Changes to a minibinder against a bacterial calcium/calmodulin dependent protein kinase II association-domain protein

Target sequence: MKKKSEIEALFEEWNQALQSGDPEKVASLYAPDAVLLPTVSNQVRRNRQEIKEYFQVFLARKPKGSIDWSNIRIFEDIAINSGIYTFELSPPGETPFSVQARYTFVYQWSGERWLIIEHHSSVMPE

Starting binder sequence: QVYFSPRERAIAREVMAAFRAYRRRHPNASPERLRHRMRILLIPVALTPEQRAELLRRADEEIQ

Co-folded model of the target and the binder:
């Protein structure tokens, strides 16, 4: 039986990939046909290549995430993590700042690992 | 003076337009809130640090 702690660990894996500075590493956590609605772009990313392109720019801001609130649901081979996270951004040569966003990660078990199949992230409405 | 290519000028115009639209929606926003919003708008843009700094400077001029 899949546990909530297993799904919590997926966020930390993703967060460590962000901190690696390697957009290919981040994109590899997504399914090949995953859909990303990214925090700071109006453009939907519809595959790994487009997802990698988004993270090429985003990772230049040296993001580090933390969960503010999270709710996890597990349905056989599907897991959903919805909540609020904060990115601390430390772009080189600029003053650090933070961005809070609402998120949903949907994961699907591939037979050997969990992959992100849907990811929605939006800046707080105000 | 910071150079922007034609494509980069189009990006800059879109960013400044989004910033001005945000200001219109939030007429009572503090200067600090407006600067924070401008920094958010600049996160996804593929501009150099020098170009991003220039757009922050333009936003500061409009805030004042």

All structures and binding effects here are model predictions, so experiments might show something different.

1. The first candidate put glutamate in place of binder Arg39 and tyrosine in place of Ala46. It underperformed badly in silico, with no reliable binding pose. Arg39, in the second helix, had hydrogen bonded to the backbone of target Thr95 and rested against Thr95 and Phe97, while loop residue Ala46 only grazed target Val57. Either an acid near the target's Glu94 or a bulky ring in the loop could have been responsible.

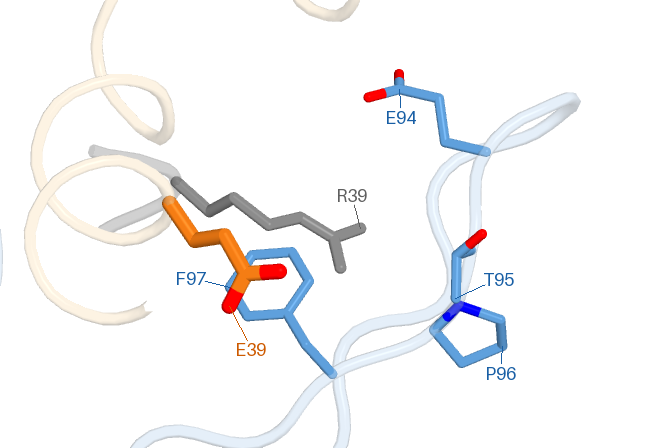
Glutamate (orange) in place of Arg39 (gray), with target Glu94, Thr95, Pro96 and Phe97 (blue). Only one of the repeated predictions is pictured each time, with dashes for its possible hydrogen bonds; the text counts only contacts that most of the models share.

2. With valine in place of binder Ile40 and leucine in place of Val45, the modelled interaction was essentially unchanged, and the parent sequence stayed. Ile40 had packed against target Val99, which the shorter valine only brushed. Leu45 kept the hydrogen bond to target Arg61, as expected for a bond made by the backbone. Elsewhere, binder Tyr22 and Arg33 engaged target Glu126, perhaps offsetting the looser packing.

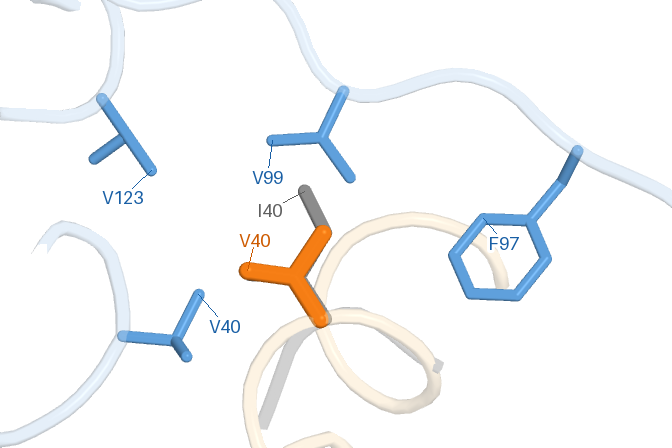
Valine in place of Ile40, with target Val40, Phe97, Val99 and Val123.

3. Glutamate in place of binder Leu42, with tyrosine in place of Ile43, was strongly disfavored by the calculation. No trustworthy complex emerged. Leu42 had hardly reached target Arg61, but Ile43 had sat among the target's hydrophobic Val40, Phe58, Leu89 and Phe97. A larger ring with a polar tip plausibly did not fit there, although the glutamate may have contributed.

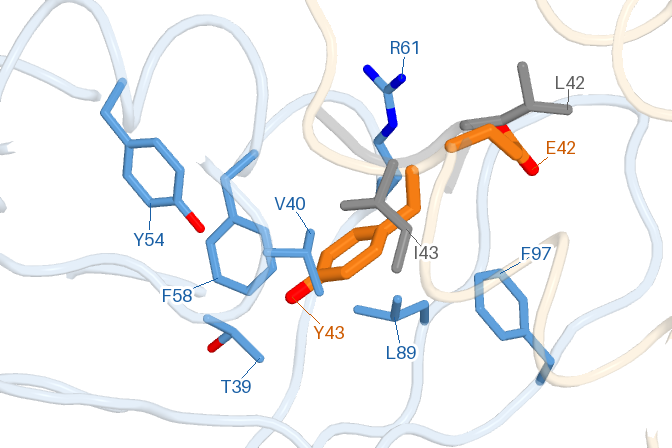
Tyrosine in place of Ile43 and glutamate in place of Leu42, with target residues including Val40, Phe58, Leu89 and Phe97.

4. The modelled interaction got weaker with isoleucine in place of binder Pro44 and lysine in place of Arg52. Pro44 had touched target Val40, and isoleucine also reached Ser41 and Val57, but neighboring binder Val45 lost its backbone bond to target Arg61. In the third helix, Lys52 kept the salt bridge to target Glu94 and remained near the like-charged Arg61, without arginine's packing against it. Either loss could have outweighed the added contact.

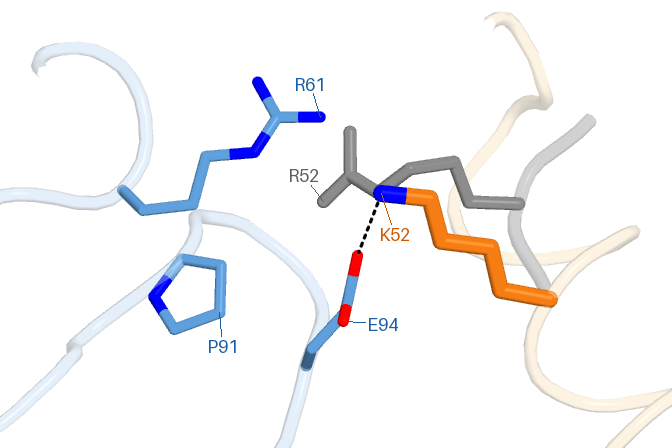
Lysine in place of Arg52, with target Arg61, Pro91 and Glu94.

5. A candidate with isoleucine in place of binder Arg39 and valine in place of Ile40 underperformed by a wide margin in silico. It could not be placed on the target with confidence. Since the valine had been tolerated in candidate 2, suspicion fell on Ile39, whose branched side chain could not reproduce arginine's hydrogen bond to target Thr95 and might have fitted poorly beside Phe97.

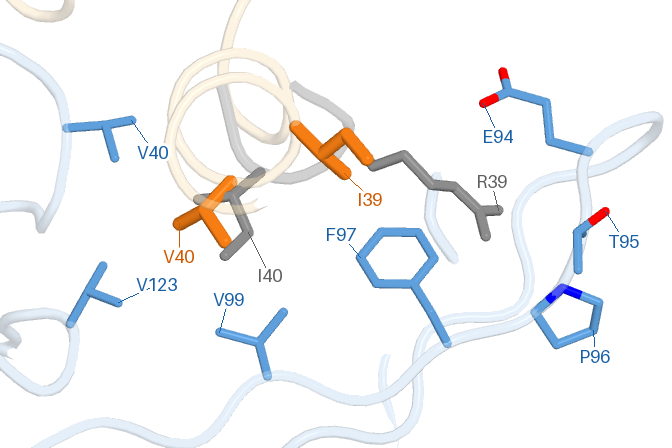
Valine in place of Ile40 and isoleucine in place of Arg39, with target residues including Thr95, Phe97 and Val99.

6. Tyrosine in place of binder Arg39, on its own, was disfavored by the calculation. The ring still lay against target Thr95 and Phe97, but the hydrogen bond to the Thr95 backbone disappeared, and binder Arg52 stopped packing against target Arg61. This edge of the site seemed to suit a flexible polar side chain better than a rigid ring.

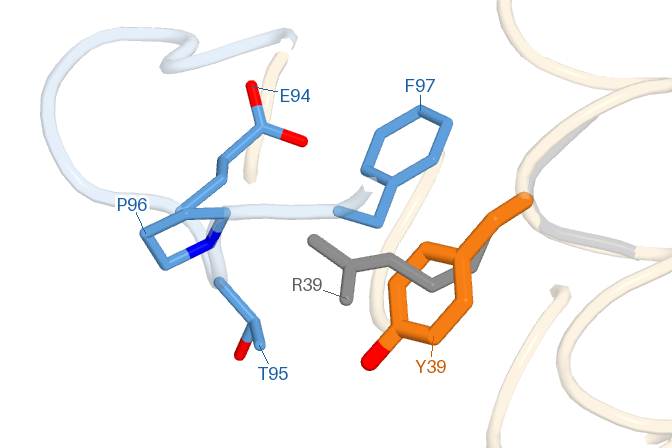
Tyrosine in place of Arg39, with target Glu94, Thr95, Pro96 and Phe97.

7. With leucine in place of binder Arg33 and arginine in place of Ile40, the modelled interaction got much weaker. There was no dependable pose to inspect. Arg33 had been only marginally in contact with target Glu126, whereas Ile40 had packed against target Val99. Putting a charge on that hydrophobic surface was the likelier problem, though the changes were not tested separately.

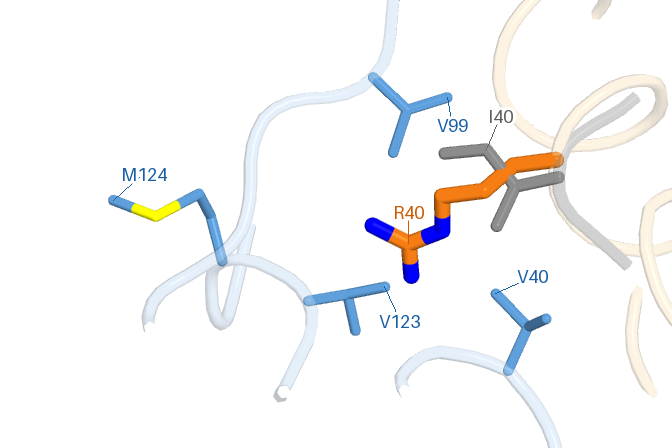
Arginine in place of Ile40, with target Val40, Val99, Val123 and Met124.

8. Asparagine in place of binder His36, plus leucine in place of Arg39, underperformed in silico. His36 had hydrogen bonded to the backbone of Ser98 in a target strand, which the shorter asparagine scarcely reached. Leu39 touched target Phe97 but gave up Thr95. With both backbone bonds gone, binder Ile43 also lost target Phe58, and Pro44 lost target Val40, suggesting a less snug fit overall.

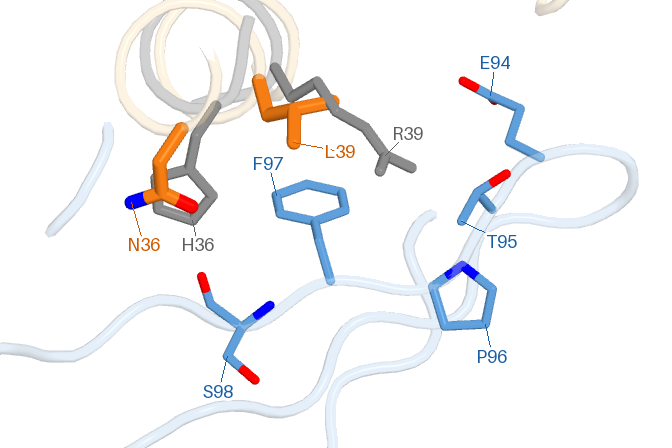
Leucine in place of Arg39 and asparagine in place of His36, with target Glu94 through Ser98.

9. The calculation also disfavored leucine in place of both binder Arg39 and Pro44. Leu39 again kept target Phe97 and lost Thr95. Leu44 spread beyond proline's contact with target Val40 to Ser41, Tyr54, Val57 and Phe58, while binder Arg52 came away from target Arg61. As in candidate 4, broader hydrophobic contact at position 44 did not give a net gain, although the accompanying change could have masked a benefit.

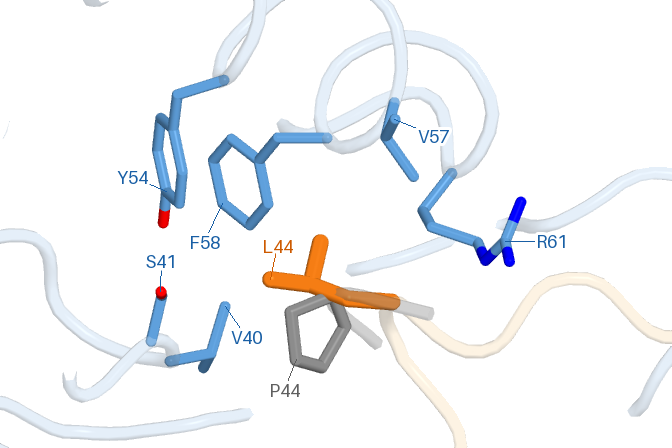
Leucine in place of Pro44, with target Val40, Ser41, Tyr54, Val57, Phe58 and Arg61.

10. Lysine in place of binder Arg39 and methionine in place of Leu42 performed about level with the parent sequence in silico and were not kept. Lys39 packed against target Phe97 without bonding to Thr95, and Met42, like leucine, only skimmed target Arg61. The Thr95 bond was therefore not indispensable. A long polar side chain may have sufficed, or a new salt bridge from binder Arg33 to target Glu126 may have compensated.

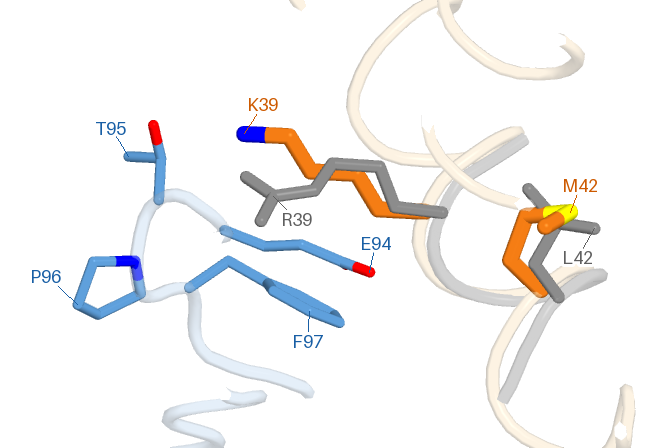
Lysine in place of Arg39 and methionine in place of Leu42, with target Glu94, Thr95, Pro96 and Phe97.

11. Leucine in place of binder His36 and methionine in place of Ile40 made the modelled interaction weaker. Leu36 packed against target Phe97, but its side chain could not hydrogen bond to Ser98. Met40 kept target Val99 and added Val123, while binder Arg39 traded packing on target Thr95 for a salt bridge to Glu94. The extra hydrophobic contact apparently did not repay the lost backbone bond.

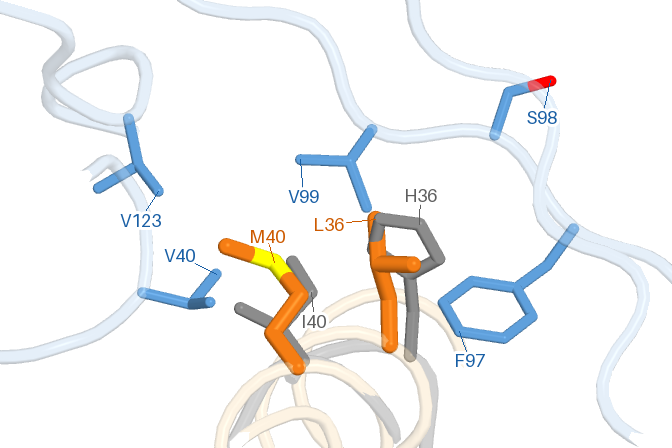
Methionine in place of Ile40 and leucine in place of His36, with target Val40, Phe97, Ser98, Val99 and Val123.

12. Aspartate in place of binder Pro44 outperformed the parent sequence in silico and was carried forward. Where proline had simply touched target Val40, aspartate hydrogen bonded to the backbone of Val40 and Ser41 and to Tyr54. A short carboxylate is well suited to accepting bonds from a loop's backbone amides and a tyrosine hydroxyl, which probably explained the gain. Binder His26 and Leu42 also formed hydrogen bonds, to target Glu126 and Arg61 respectively, though Ile43 lost target Phe58.

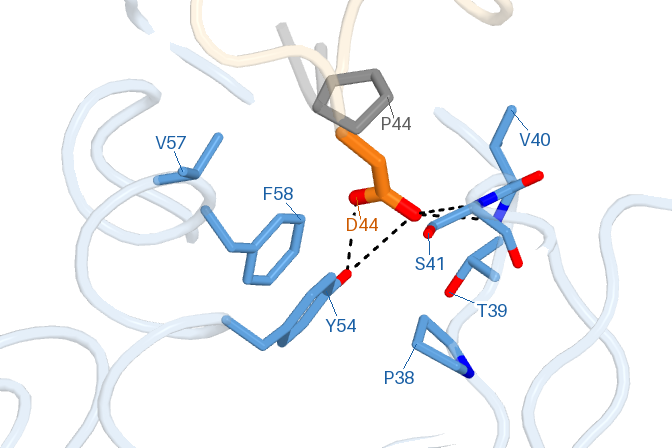
Aspartate in place of Pro44, with target Pro38 through Ser41, Tyr54, Val57 and Phe58.

13. Leucine in place of binder Arg37 and histidine in place of Arg52 were heavily disfavored by the calculation. Arg37 had lightly touched target Val123 and Met124, and leucine made no lasting contact. His52 hydrogen bonded to target Arg61 but lost the salt bridge to Glu94. That bridge may have mattered more than relieving the repulsion from Arg61, although losing Arg37 could also have hurt.

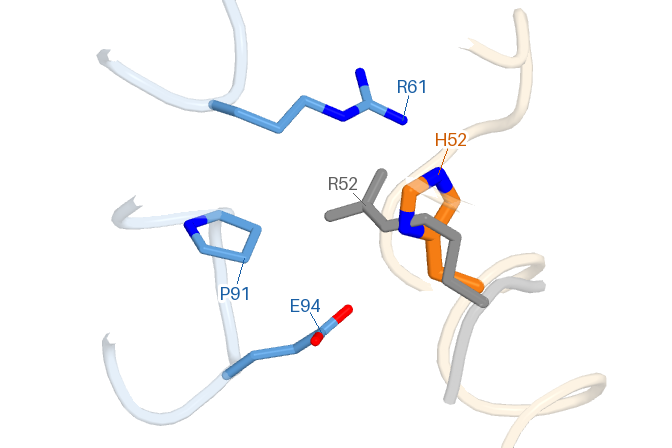
Histidine in place of Arg52, with target Arg61, Pro91 and Glu94.

14. The modelled interaction became far weaker with asparagine in place of binder Arg33 and serine in place of Ile43. No convincing pose was found. Arg33 had been peripheral, while Ile43 in this parent sequence contacted target Val40, Leu89, Phe97 and Val99. Small, polar serine would have left that pocket largely empty. Together with candidate 3, this suggested a need for a medium-sized hydrophobic side chain.

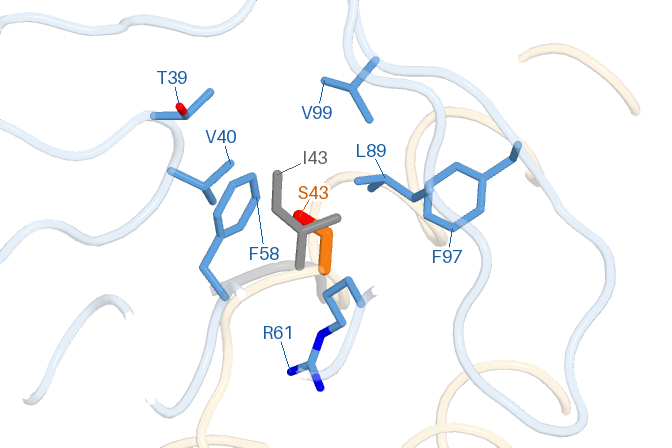
Serine in place of Ile43, laid onto the parent sequence's pose, with target residues including Val40, Leu89, Phe97 and Val99.

15. Glutamine in place of binder Arg39, with proline in place of Ala46, outperformed by a large margin in silico, and both joined the parent sequence. Gln39 preserved the bond to the target Thr95 backbone and the packing against Phe97, without a charge. Pro46 grazed target Val57 as alanine had, but may have stiffened the loop. Binder Ile43 regained target Phe58, and Tyr22 replaced His26 in bonding to target Glu126. The credit could not be divided between the changes.

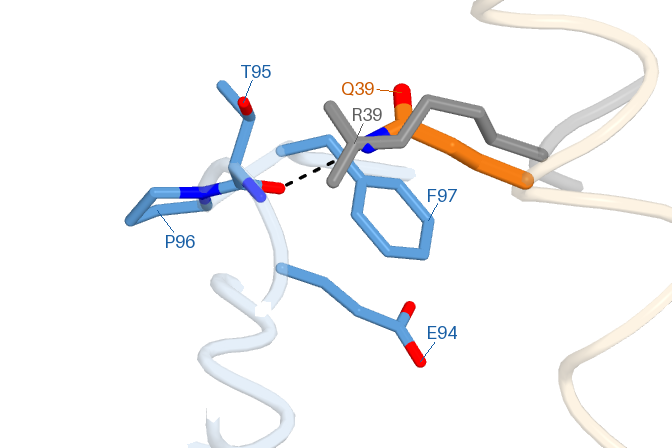
Glutamine in place of Arg39, with target Glu94, Thr95, Pro96 and Phe97.

16. With alanine in place of binder Leu34 and serine in place of Thr48, the modelled interaction got stronger, and both were kept. Neither position, in the second helix and the following loop respectively, made steady contact with the target before or after. Binder Arg25 gained a salt bridge and His26 a hydrogen bond to target Glu126, while Tyr22 lost its bond there. Any effect was presumably indirect, and the contacts did not reveal how it arose.

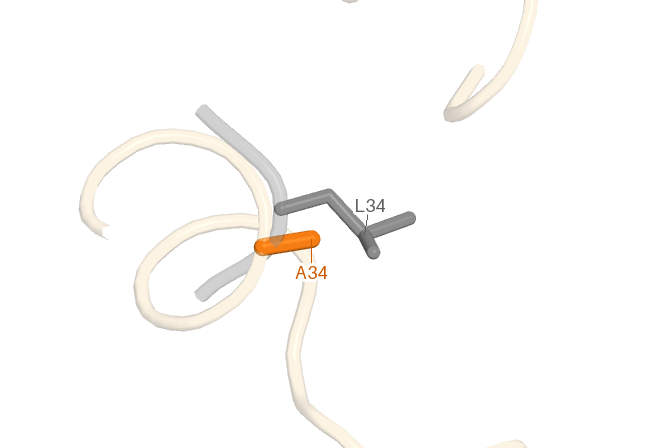
Alanine in place of Leu34, with no target residue close enough to be drawn.

17. Glutamine in place of both binder Leu42 and Asp44 underperformed severely in silico. Position 42 remained at the fringe of target Arg61. Gln44 touched target Val40, Tyr54 and Val57 but made none of aspartate's hydrogen bonds. Binder Gln39 also lost its bond to target Thr95, and Ile40 and Ile43 came off target Val99. The longer, neutral side chain at position 44 probably unsettled the wider interface.

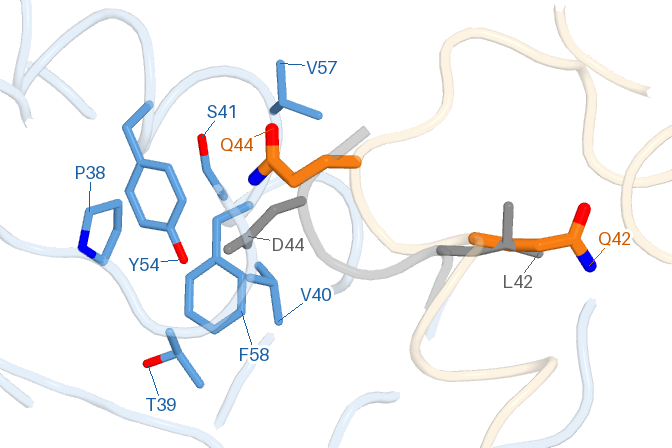
Glutamine in place of Asp44 and Leu42, with target Pro38 through Ser41, Tyr54, Val57 and Phe58.

18. Glutamine in place of binder His36 and lysine in place of Leu56 were sharply disfavored by the calculation. His36 had been packing against target Phe97 and bonding to the Ser98 backbone, and glutamine did neither. In the third helix, Lys56 turned leucine's packing on target Glu94 into a salt bridge, but binder Gln39 lost its bond to target Thr95 and Ile43 lost target Phe58. Removing histidine was the likelier cause, consistent with candidates 8 and 11.

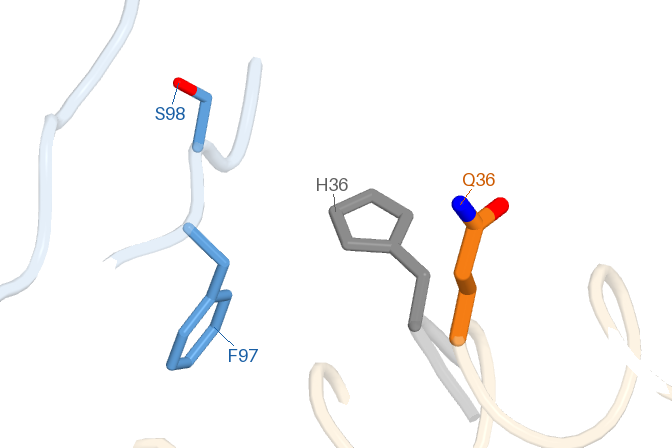
Glutamine in place of His36, with target Phe97 and Ser98.

The best design overall was candidate 16, carrying Ala34, Gln39, Asp44, Pro46 and Ser48. It far outperformed the start in silico, and its interface was predicted with confidence.

Final binder sequence: QVYFSPRERAIAREVMAAFRAYRRRHPNASPERARHRMQILLIDVPLSPEQRAELLRRADEEIQ

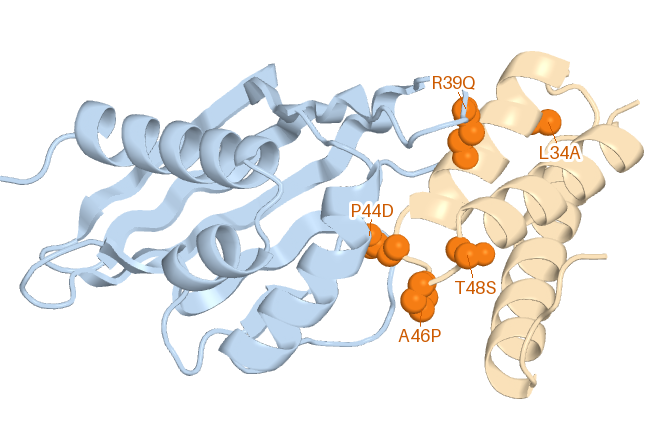
The final complex, with the target in pale blue, the binder in pale orange and the side chains that differ from the start as orange spheres.

For this target, the predictions favored a hydrophobic center surrounded by well-placed hydrogen bonds. Binder Ile43 filled the pocket formed by target Val40, Phe58, Leu89, Phe97 and Val99, supported by a hydrophobic residue at position 40. Aspartate at binder position 44, the only gain isolated to one change, paired with the target's Val40 and Ser41 backbone and Tyr54. Binder His36 and a long polar residue at 39, glutamine in the best design, held the target backbone at Ser98 and Thr95.

Around that center, the favored design kept binder Arg52 bridged to target Glu94, backbone bonds from positions 43 and 45 to target Arg61, proline at 46, and Arg25, His26 and Arg37 around target Glu126.

The predictions argued against tyrosine or serine at binder position 43, arginine at 40, acidic, aromatic or aliphatic residues at 39, and replacing His36 or Asp44. Most of those warnings came from paired changes, so they remained inferences. Across the candidates, extra hydrophobic contact at the rim did not make up for lost polar anchors.